Editing an antibody against an acidic face of a Methanobacterium response regulator

A surface crowded with glutamates is awkward to bind, because carboxylates give up their water reluctantly and need polar partners once covered. The site on this target, a response regulatory domain-containing protein from Methanobacterium, mixes them with lysines, tyrosines and small hydrophobic patches along a helix and nearby loops.

Target: MENIKILVVEDENIVALDIENRLKGLGFTVLPVISSGEEAVEKAYEYKPDLVLMDILLKGKINGIDAAKKIVGNLKIPIIYLTASTNREVLERARKIGRCSYITKP

Starting antibody Fv: VH: QVQLQQPGAELVKPGASVKLSCKASGYIFPVYTMHWVKQRPGRGLEWIGRIFSPTDFTKYNEKFKSKATLTVDKPSSTAYMQLSSLTSEDSAVYYCARQVFTDDYNAFYWGQGTTVTVSS VL: QAVVTQESALTTSPGETVTLTCRSSTGAVTEINLANWVQEKPDHLFTGLIGGTSDRTPGVPARFSGSLIGNKAALTITGAQTEDEAIYFCALDINSDRVFGGGTKLTVL

Structure prediction before any mutation:
């Protein structure tokens, strides 16, 4: 069984718990859930996860797009954005950062 | 490889503040986290907090959240910890420890420590 | 708050293999806890040995290794030497805080 490590970055606790439970149910290793963009960059360097699930609109000093930019700039880790937004301009800006795609939050 | 320079000693008065420095020299990898650690005789090591250089993200041990403030001056490769409202409980040796992130490993380099003595 | 527990003291002899352990009060120690091992020698000389559970810091002798054994982090010294007499601390990442153990005094006779 492969030990796929996933870093989840989400500042809404109920959403984070739901995502964590679903991923664990699929057999993935879920790293401690992170709620800020700044810490997400640090933890990506520390854990070197196989995948990052990143909320686009994180509260705090840097948002999920800024965090993804800092991660992808130095690490070869794919990022899947979590977004409630259907704004195509926001999604295109997020997608232009390499190794990134997105899924829509409930 | 990386060498961390800390002042050997600081003598300070109760109620004052002190700003401790930790200067990196030698080979300097740009992505790092600076940790600060307190040691008192018989009390072991206490983690104070950390600052992640690329984003200035800080995380503090709750015990030290109102005592310590961590900053980094990137041009000089110097990390700082300010300790405020000093009391005799703050007399200790304080270490910086630089956690360096590379593709292959997660490495820690320790400073020699600064002995802070709080006396009237 | 979380407590990290280490053996208070261990005695070994030159050439023997010795393993120091690091336990968490909050549960099993896994890769998530990012175990870190540091050596303290006299005059407050601290040398980082292991980070991220098993990553040896460059320049640290190959006889030092880090691992997970059972529910604990472990530092193994394969072929202990007299200069390995020191105090060894572990630290674990627990809820984004680093928590140090009380340290293990290793005596090499």
């Amino acid at each position: 069984m492969e030990n796929i490590k996933i870093l989840v970055v989400e500042d809404e606790n109920i959403v984070a718990l739901d995502i964590e439970n679903r991923l664990k149910g699929l057999g993935f290793t879920v790293l401690p859930v992170i709620s800020s963009g700044e810490e997400a960059v640090e933890k990506a360097y520390e854990y070197k996860p196989d995948l990052v699930l990143m909320d686009i609109l994180l509260k705090g000093k840097i948002n999920g797009i800024d965090a993804a930019k800092k991660i992808v700039g130095n690490l070869k880790i794919p990022i899947i954005y979590l977004t409630a937004s259907t704004n195509r301009e926001v999604l295109e800006r997020a997608r232009k950062i390499g190794r990134c795609s997105y899924i829509t939050k409930p | 490889q990386v060498q961390l320079q800390q002042p050997g000693a600081e003598l300070v008065k109760p109620g004052a503040s002190v700003k401790l420095s930790c200067k990196a020299s030698g080979y300097i990898f740009p992505v790092y986290t600076m940790h600060w650690v307190k040691q008192r005789p018989g009390r072991g090591l206490e983690w104070i907090g950390r600052i992640f250089s690329p984003t200035d993200f800080t995380k503090y041990n709750e015990k030290f959240k109102s005592k310590a403030t961590l900053t980094v001056d990137k041009p000089s490769s110097t990390a700082y910890m300010q300790l405020s409202s000093l009391t005799s409980e703050d007399s200790a040796v304080y270490y910086c420890a630089r956690q360096v992130f590379t593709d292959d490993y997660n490495a820690f380099y320790w400073g020699q420590g600064t002995t802070v003595t709080v006396s009237s | 708050q979380a407590v990290v527990t280490q053996e208070s003291a261990l005695t070994t002899s030159p050439g023997e293999t010795v393993t120091l352990t690091c336990r968490s009060s909050t549960g099993a120690v896994t890769e998530i806890n990012l175990a870190n091992w540091v050596q303290e020698k006299p005059d407050h000389l601290f040398t980082g040995l292991i980070g991220g559970t098993s990553d040896r810091t460059p320049g640290v002798p190959a006889r030092f290794s880090g691992s997970l054994i059972g529910n604990k982090a472990a530092l193994t010294i394969t072929g202990a030497q007299t200069e390995d007499e020191a105090i060894y601390f572990c630290a674990l990442d627990i809820n984004s805080d680093r928590v140090f153990g009380g340290g293990t005094k290793l005596t090499v006779l």

Numbering runs sequentially along each chain, rather than by an antibody scheme. All structures and effects here are a model's predictions, and real binding may differ. Each trial was compared with the baseline, the best design up to that point.

1. Heavy-chain R50Y + F52V + N106H were combined with light-chain L34F. Heavy-chain R50 had formed salt bridges with target E39 and E42, F52 lay against target V41, E42 and Y45, and N106 grazed target E46. Light-chain L34 rested on target E46 and Y47. The variant was predicted to bind far worse and was dropped. It had no reliable pose. Losing a counter-charge and an aromatic ring plausibly hurt, but no single edit could be blamed.

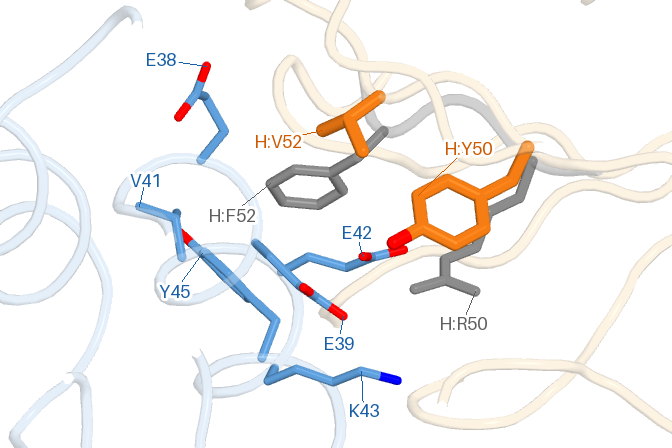
Heavy-chain F52V + R50Y laid onto the baseline pose near target E39, V41, E42 and Y45, with old side chains gray, new ones orange and target residues blue. Throughout, dashed lines are the polar contacts of just the one model drawn; the text goes by what most predictions agree on, which may be fewer bonds.

2. Light-chain I32L changed a CDR-L1 residue that touched target L31 and P32 and made a backbone hydrogen bond to target Y47. It came out ahead in the prediction and became the baseline. Leucine kept the Y47 bond and the L31 contact but left P32, while heavy-chain T55 gained a hydrogen bond to the backbone of target E38. The different branching may have let the antibody settle differently.

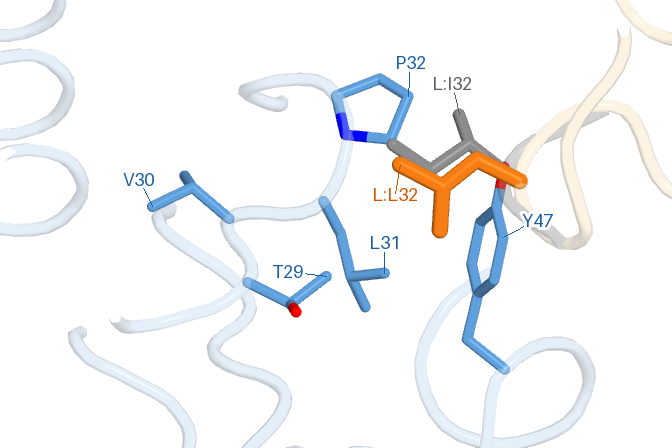
Light-chain I32L beside target L31, P32 and Y47.

3. Light-chain D93L replaced a CDR-L3 aspartate that paired with target K43 but sat close to the like charge of target E46. Predicted binding was much worse, and the edit was set aside. No dependable pose emerged. The salt bridge may have mattered in this particular background.

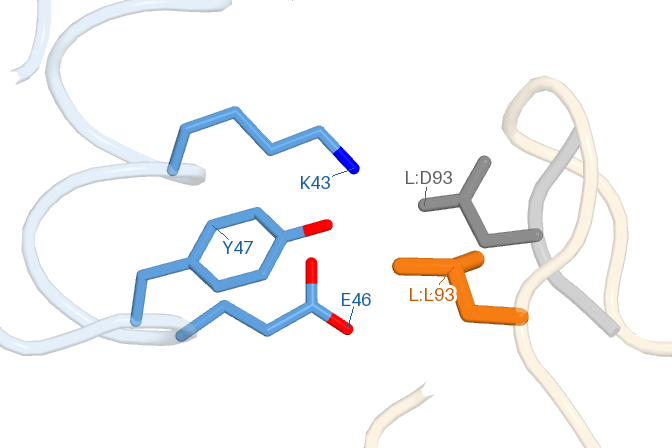
Light-chain D93L with target K43, E46 and Y47.

4. Light-chain D55N neutralized a CDR-L2 residue with no steady target contact. This design was predicted to bind better and was carried forward. The asparagine made no steady contact either, although light-chain L32 now reached target T29. Less negative charge facing an acidic protein could have helped at a distance.

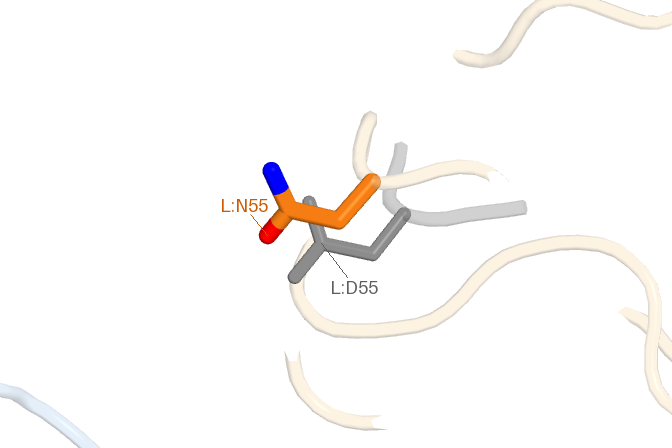
Light-chain D55N, with no target residue near enough to draw.

5. Heavy-chain I28T + F29S + F101Y were joined by light-chain D93L. Heavy-chain I28 and F29 had no stable target contacts, F101 lay on target Y45 and E46, and light-chain D93 paired with target K43. The set came out ahead in the prediction, and all four edits entered the baseline. Heavy-chain Y101 kept the old ring's contacts, while T28 and S29 still made none. Light-chain L93 only brushed target K43, E46 and Y47, L32 lost target T29, and R98 gained a salt bridge to target E46. Removing the aspartate may have eased that pairing, but D93L alone had fared badly in trial 3, so its effect apparently depended on the other edits here or on light-chain D55N.

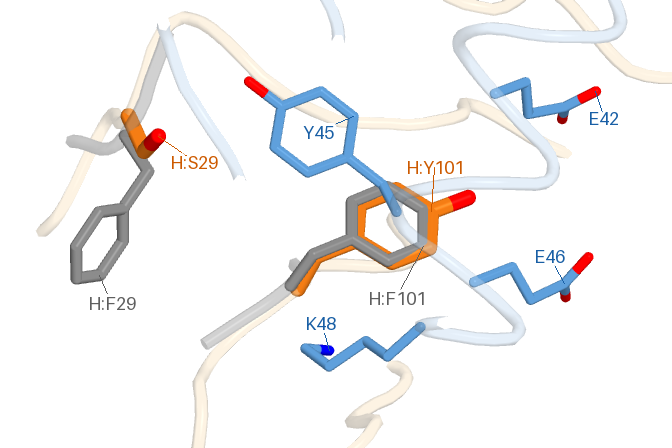
Heavy-chain F101Y + F29S with target E42, Y45, E46 and K48.

6. Heavy-chain T55V swapped a hydroxyl for a methyl in CDR-H2, where threonine hydrogen-bonded to the backbone of target E38 and nestled against target E38, V41 and K70. The variant fell far behind in the prediction and was discarded. Valine still touched E38 and K70 but lost the bond and V41. The links from heavy-chain T33 to target E42 and heavy-chain R50 to target E39 also vanished. Since the side chains are nearly the same shape, the hydroxyl probably helped position this loop.

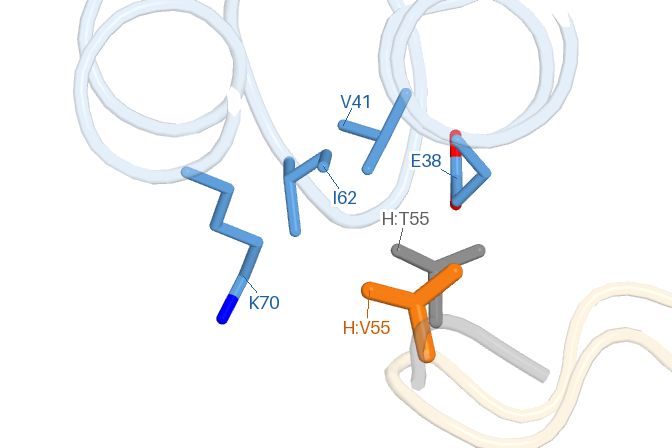
Heavy-chain T55V among target E38, V41, I62 and K70.

7. Heavy-chain T55P put proline in place of the same threonine, with its bond to target E38. It was predicted to bind much worse, so threonine stayed. Proline had no steady target contact, and the same heavy-chain T33 and R50 links disappeared. A new hydrogen bond from heavy-chain N106 to target K48 did not compensate. Proline also lacks the hydroxyl, and may have distorted the loop besides.

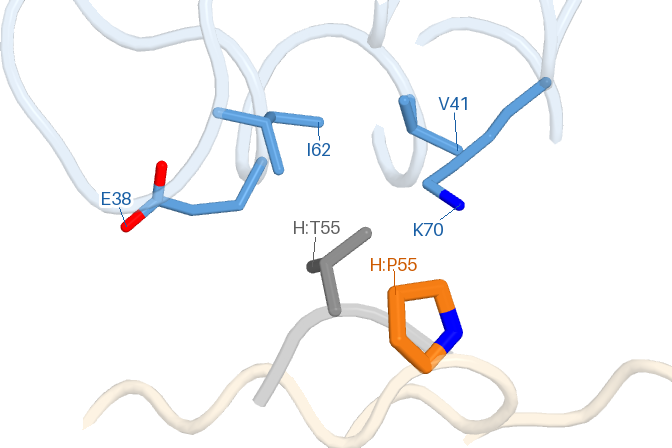
Heavy-chain T55P among target E38, V41, I62 and K70.

8. Heavy-chain T28I + Y101F came with light-chain L32I + L93E. Heavy-chain T28 had been free of the target and Y101 lay on target Y45 and E46. Light-chain L32 met target L31 and Y47, and L93 skimmed target K43, E46 and Y47. The prediction was about level, and the baseline stood. Heavy-chain F101 packed as tyrosine had, and light-chain I32 traded target L31 for P32. Light-chain E93 paired with target K43 but approached E46, which lost its bridge to light-chain R98. One salt bridge may simply have offset the other.

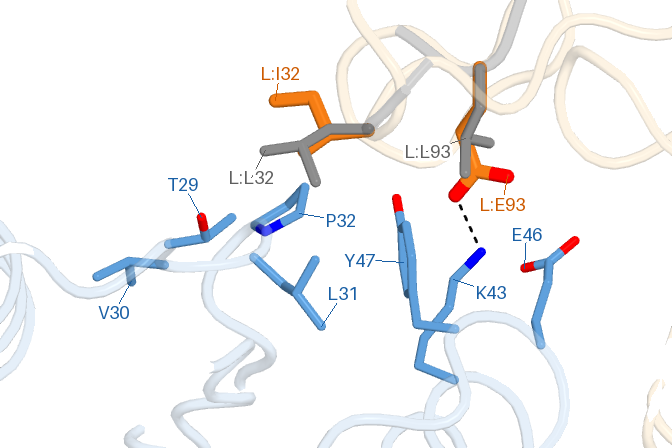
Light-chain L32I + L93E with target L31, P32, K43, E46 and Y47.

9. Heavy-chain Y101K + N106S accompanied light-chain L32Y + L34D. Heavy-chain Y101 had covered target Y45 and E46, with N106 grazing the latter. Light-chain L32 met target L31 and Y47, and L34 touched target E46 and Y47. The combination came out far behind in the prediction and was dropped. Heavy-chain K101 bonded to the backbone of target E46 but abandoned Y45, and light-chain Y32 lost the backbone bond to target Y47. Light-chain D34 put negative charge beside target E46, which lost heavy-chain Q99 and light-chain R98 as partners. Repulsion and lost aromatic packing were both plausible causes, though neither was isolated.

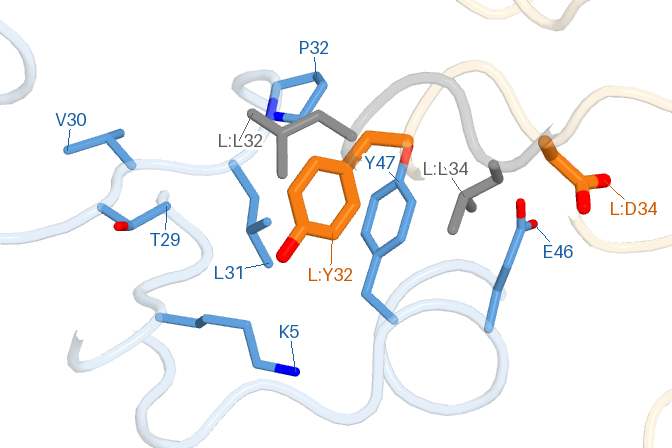
Light-chain L32Y + L34D near target L31, P32, E46 and Y47.

10. Heavy-chain A107V enlarged a CDR-H3 residue without steady target contacts. Predicted binding hardly moved, and alanine was retained. Valine also stayed clear of the target, which probably explained the tolerance. Added packing of light-chain L32 on target Y47 brought no evident benefit.

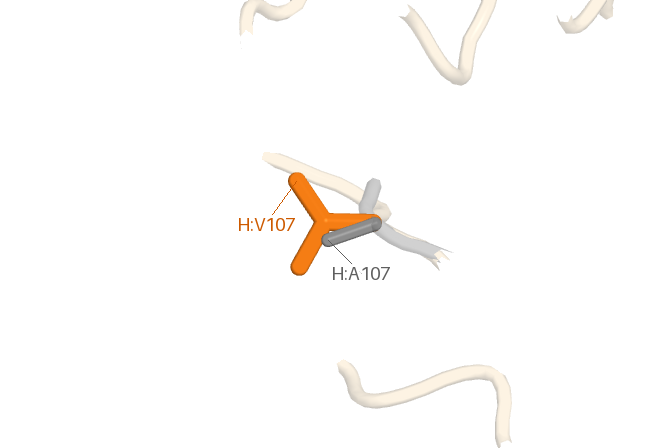
Heavy-chain A107V, with no target residue close enough to show.

11. Heavy-chain V31I + T33I were paired with light-chain L32M + L93M. Heavy-chain V31 had leaned on target Y45, and T33 hydrogen-bonded to target E42. Light-chain L32 met target L31 and Y47, while L93 was barely in contact. The design was predicted to bind far worse and was not kept. The model found no convincing pose. Isoleucine cannot supply threonine's hydrogen bond to E42, making heavy-chain T33I a reasonable but unproven suspect.

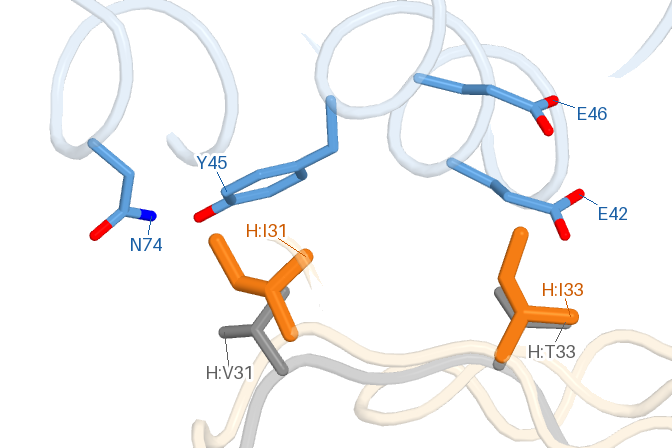
Heavy-chain V31I + T33I laid onto the baseline pose near target E42, Y45 and E46.

12. Light-chain L32V shortened the residue that touched target L31 and bonded through its backbone to target Y47. The prediction was essentially a tie, so leucine remained. Valine kept both interactions and added target P32. A backbone bond can survive modest side-chain changes, which likely gave this position some latitude.

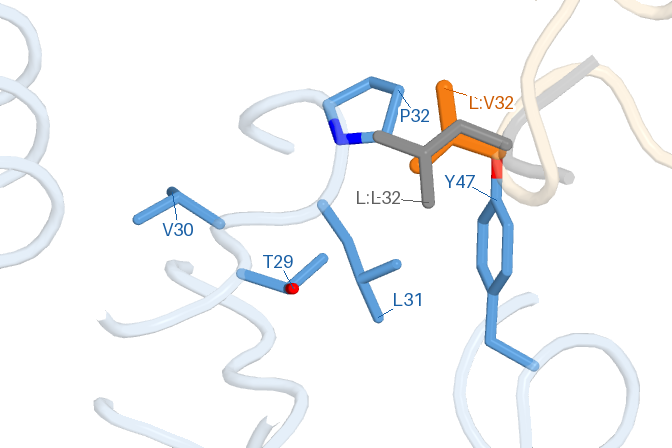
Light-chain L32V beside target L31, P32 and Y47.

13. Light-chain S96D replaced a CDR-L3 serine hydrogen-bonded to target E39. It was predicted to bind about as well and was not adopted. Aspartate formed a salt bridge with target K43 but faced E39 with a like charge, so gain and cost probably cancelled.

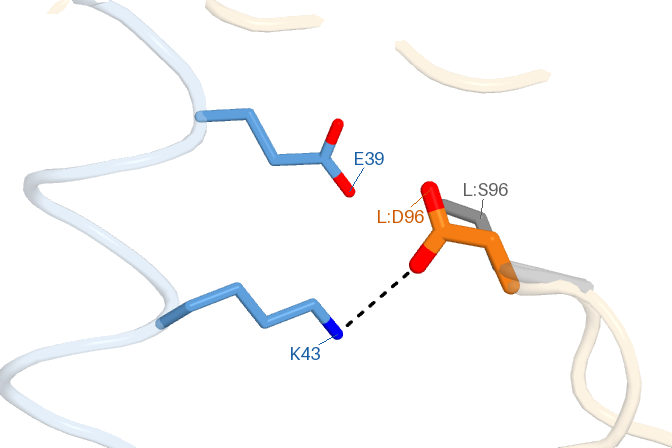
Light-chain S96D with target E39 and K43.

14. Light-chain E31M removed a CDR-L1 charge that had no steady partner on the target. It came out level in the prediction, leaving the baseline unchanged. Methionine only grazed target K5. Evidently, removing an acidic residue was not helpful everywhere.

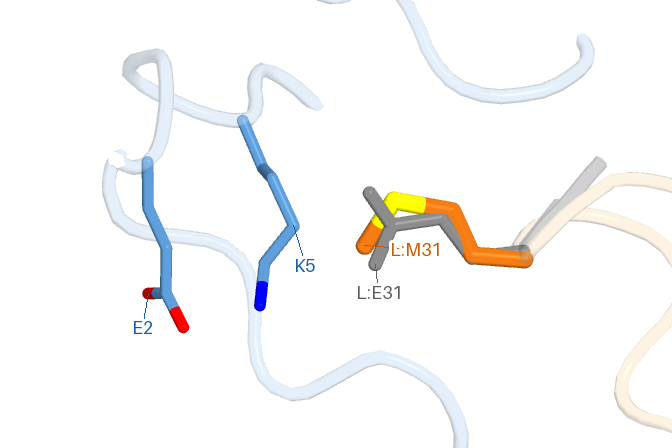
Light-chain E31M near target E2 and K5.

15. Light-chain L93P altered the leucine that brushed target K43, E46 and Y47. Predicted binding was much the same, and leucine stayed. Proline made no steady contact, suggesting that leucine's own packing contributed little.

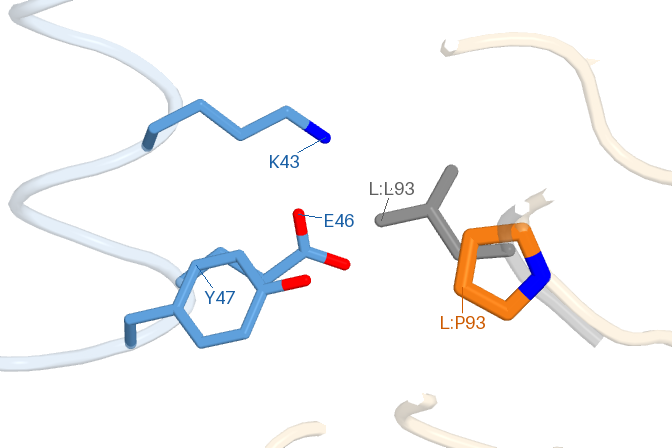
Light-chain L93P with target K43, E46 and Y47.

16. Heavy-chain R50Y + T55I + Q99G + Y101L changed residues that had engaged, respectively, target E39 and E42, the E38 backbone, E46, and Y45 with E46. The set landed far behind in the prediction and was discarded. No trustworthy pose remained. Several polar partners of the glutamates had gone together, and the earlier single edits at heavy-chain T55 suggested that losing its hydroxyl might have been enough.

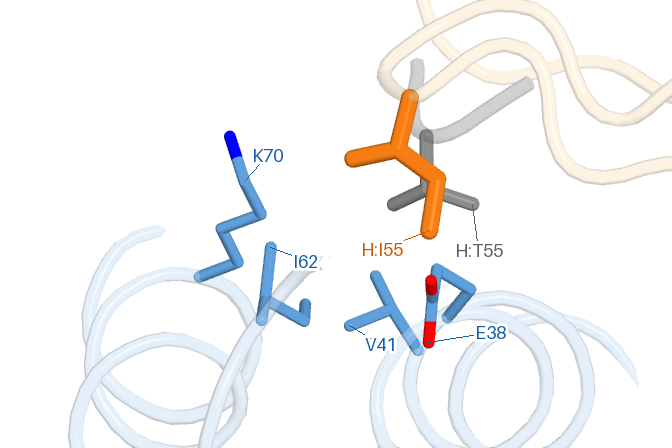
Heavy-chain T55I laid onto the baseline pose near target E38, V41, I62 and K70.

17. Heavy-chain F57A removed a CDR-H2 ring lying across target E38 and E39. The variant was predicted to bind much worse and was not kept. Alanine still touched both, but hydrogen bonds were lost from heavy-chain T33 to target E42, heavy-chain Q99 to target E46, and light-chain S96 to target E39. The ring may have braced the orientation those bonds required.

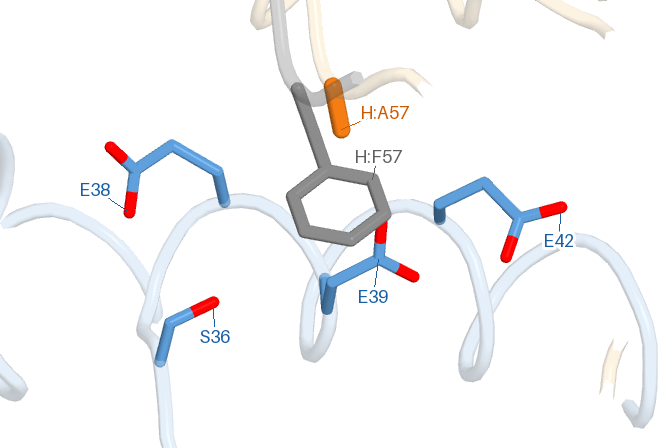
Heavy-chain F57A with target S36, E38, E39 and E42.

The best design was the one from trial 5, carrying heavy-chain I28T + F29S + F101Y and light-chain I32L + D55N + D93L. It had a confidently modelled interface and was predicted to bind far better than the start.

Final antibody: VH: QVQLQQPGAELVKPGASVKLSCKASGYTSPVYTMHWVKQRPGRGLEWIGRIFSPTDFTKYNEKFKSKATLTVDKPSSTAYMQLSSLTSEDSAVYYCARQVYTDDYNAFYWGQGTTVTVSS VL: QAVVTQESALTTSPGETVTLTCRSSTGAVTELNLANWVQEKPDHLFTGLIGGTSNRTPGVPARFSGSLIGNKAALTITGAQTEDEAIYFCALLINSDRVFGGGTKLTVL

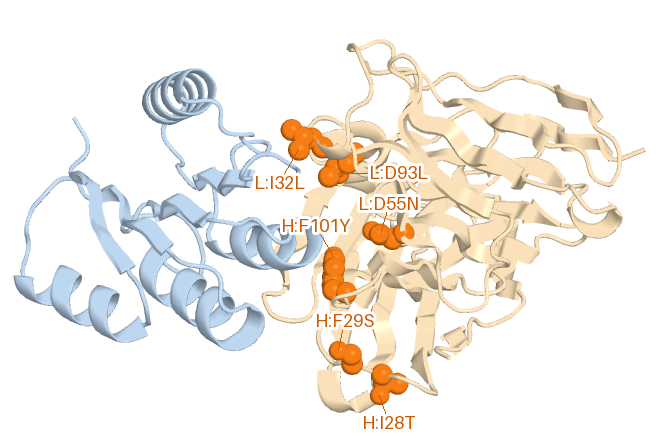
The final complex, with the target pale blue, the antibody pale orange and side chains that differ from the start as orange spheres.

For this target, the predictions favored polar partners for the glutamates, surrounded by aromatic packing. The clearest requirements were heavy-chain T55, with its hydroxyl at the target E38 backbone, and the bulk of heavy-chain F57 over target E38 and E39. The modelled interface also relied on positive heavy-chain R50 at target E39 and E42, hydrogen bonds from heavy-chain T33 and Q99 to target E42 and E46, and rings at heavy-chain 52 and 101 against target Y45, though these were only changed in groups.

On the light chain, the predictions favored an aliphatic residue at 32 near target L31 and Y47, and asparagine over aspartate at 55. Light-chain 93 depended on its background, and acids that reached target K43 also met a glutamate, with no net gain. The changes to avoid were stripping hydrogen-bond donors from the glutamates, shrinking the interface rings and, more tentatively, placing an acid at light-chain 34 beside target E46.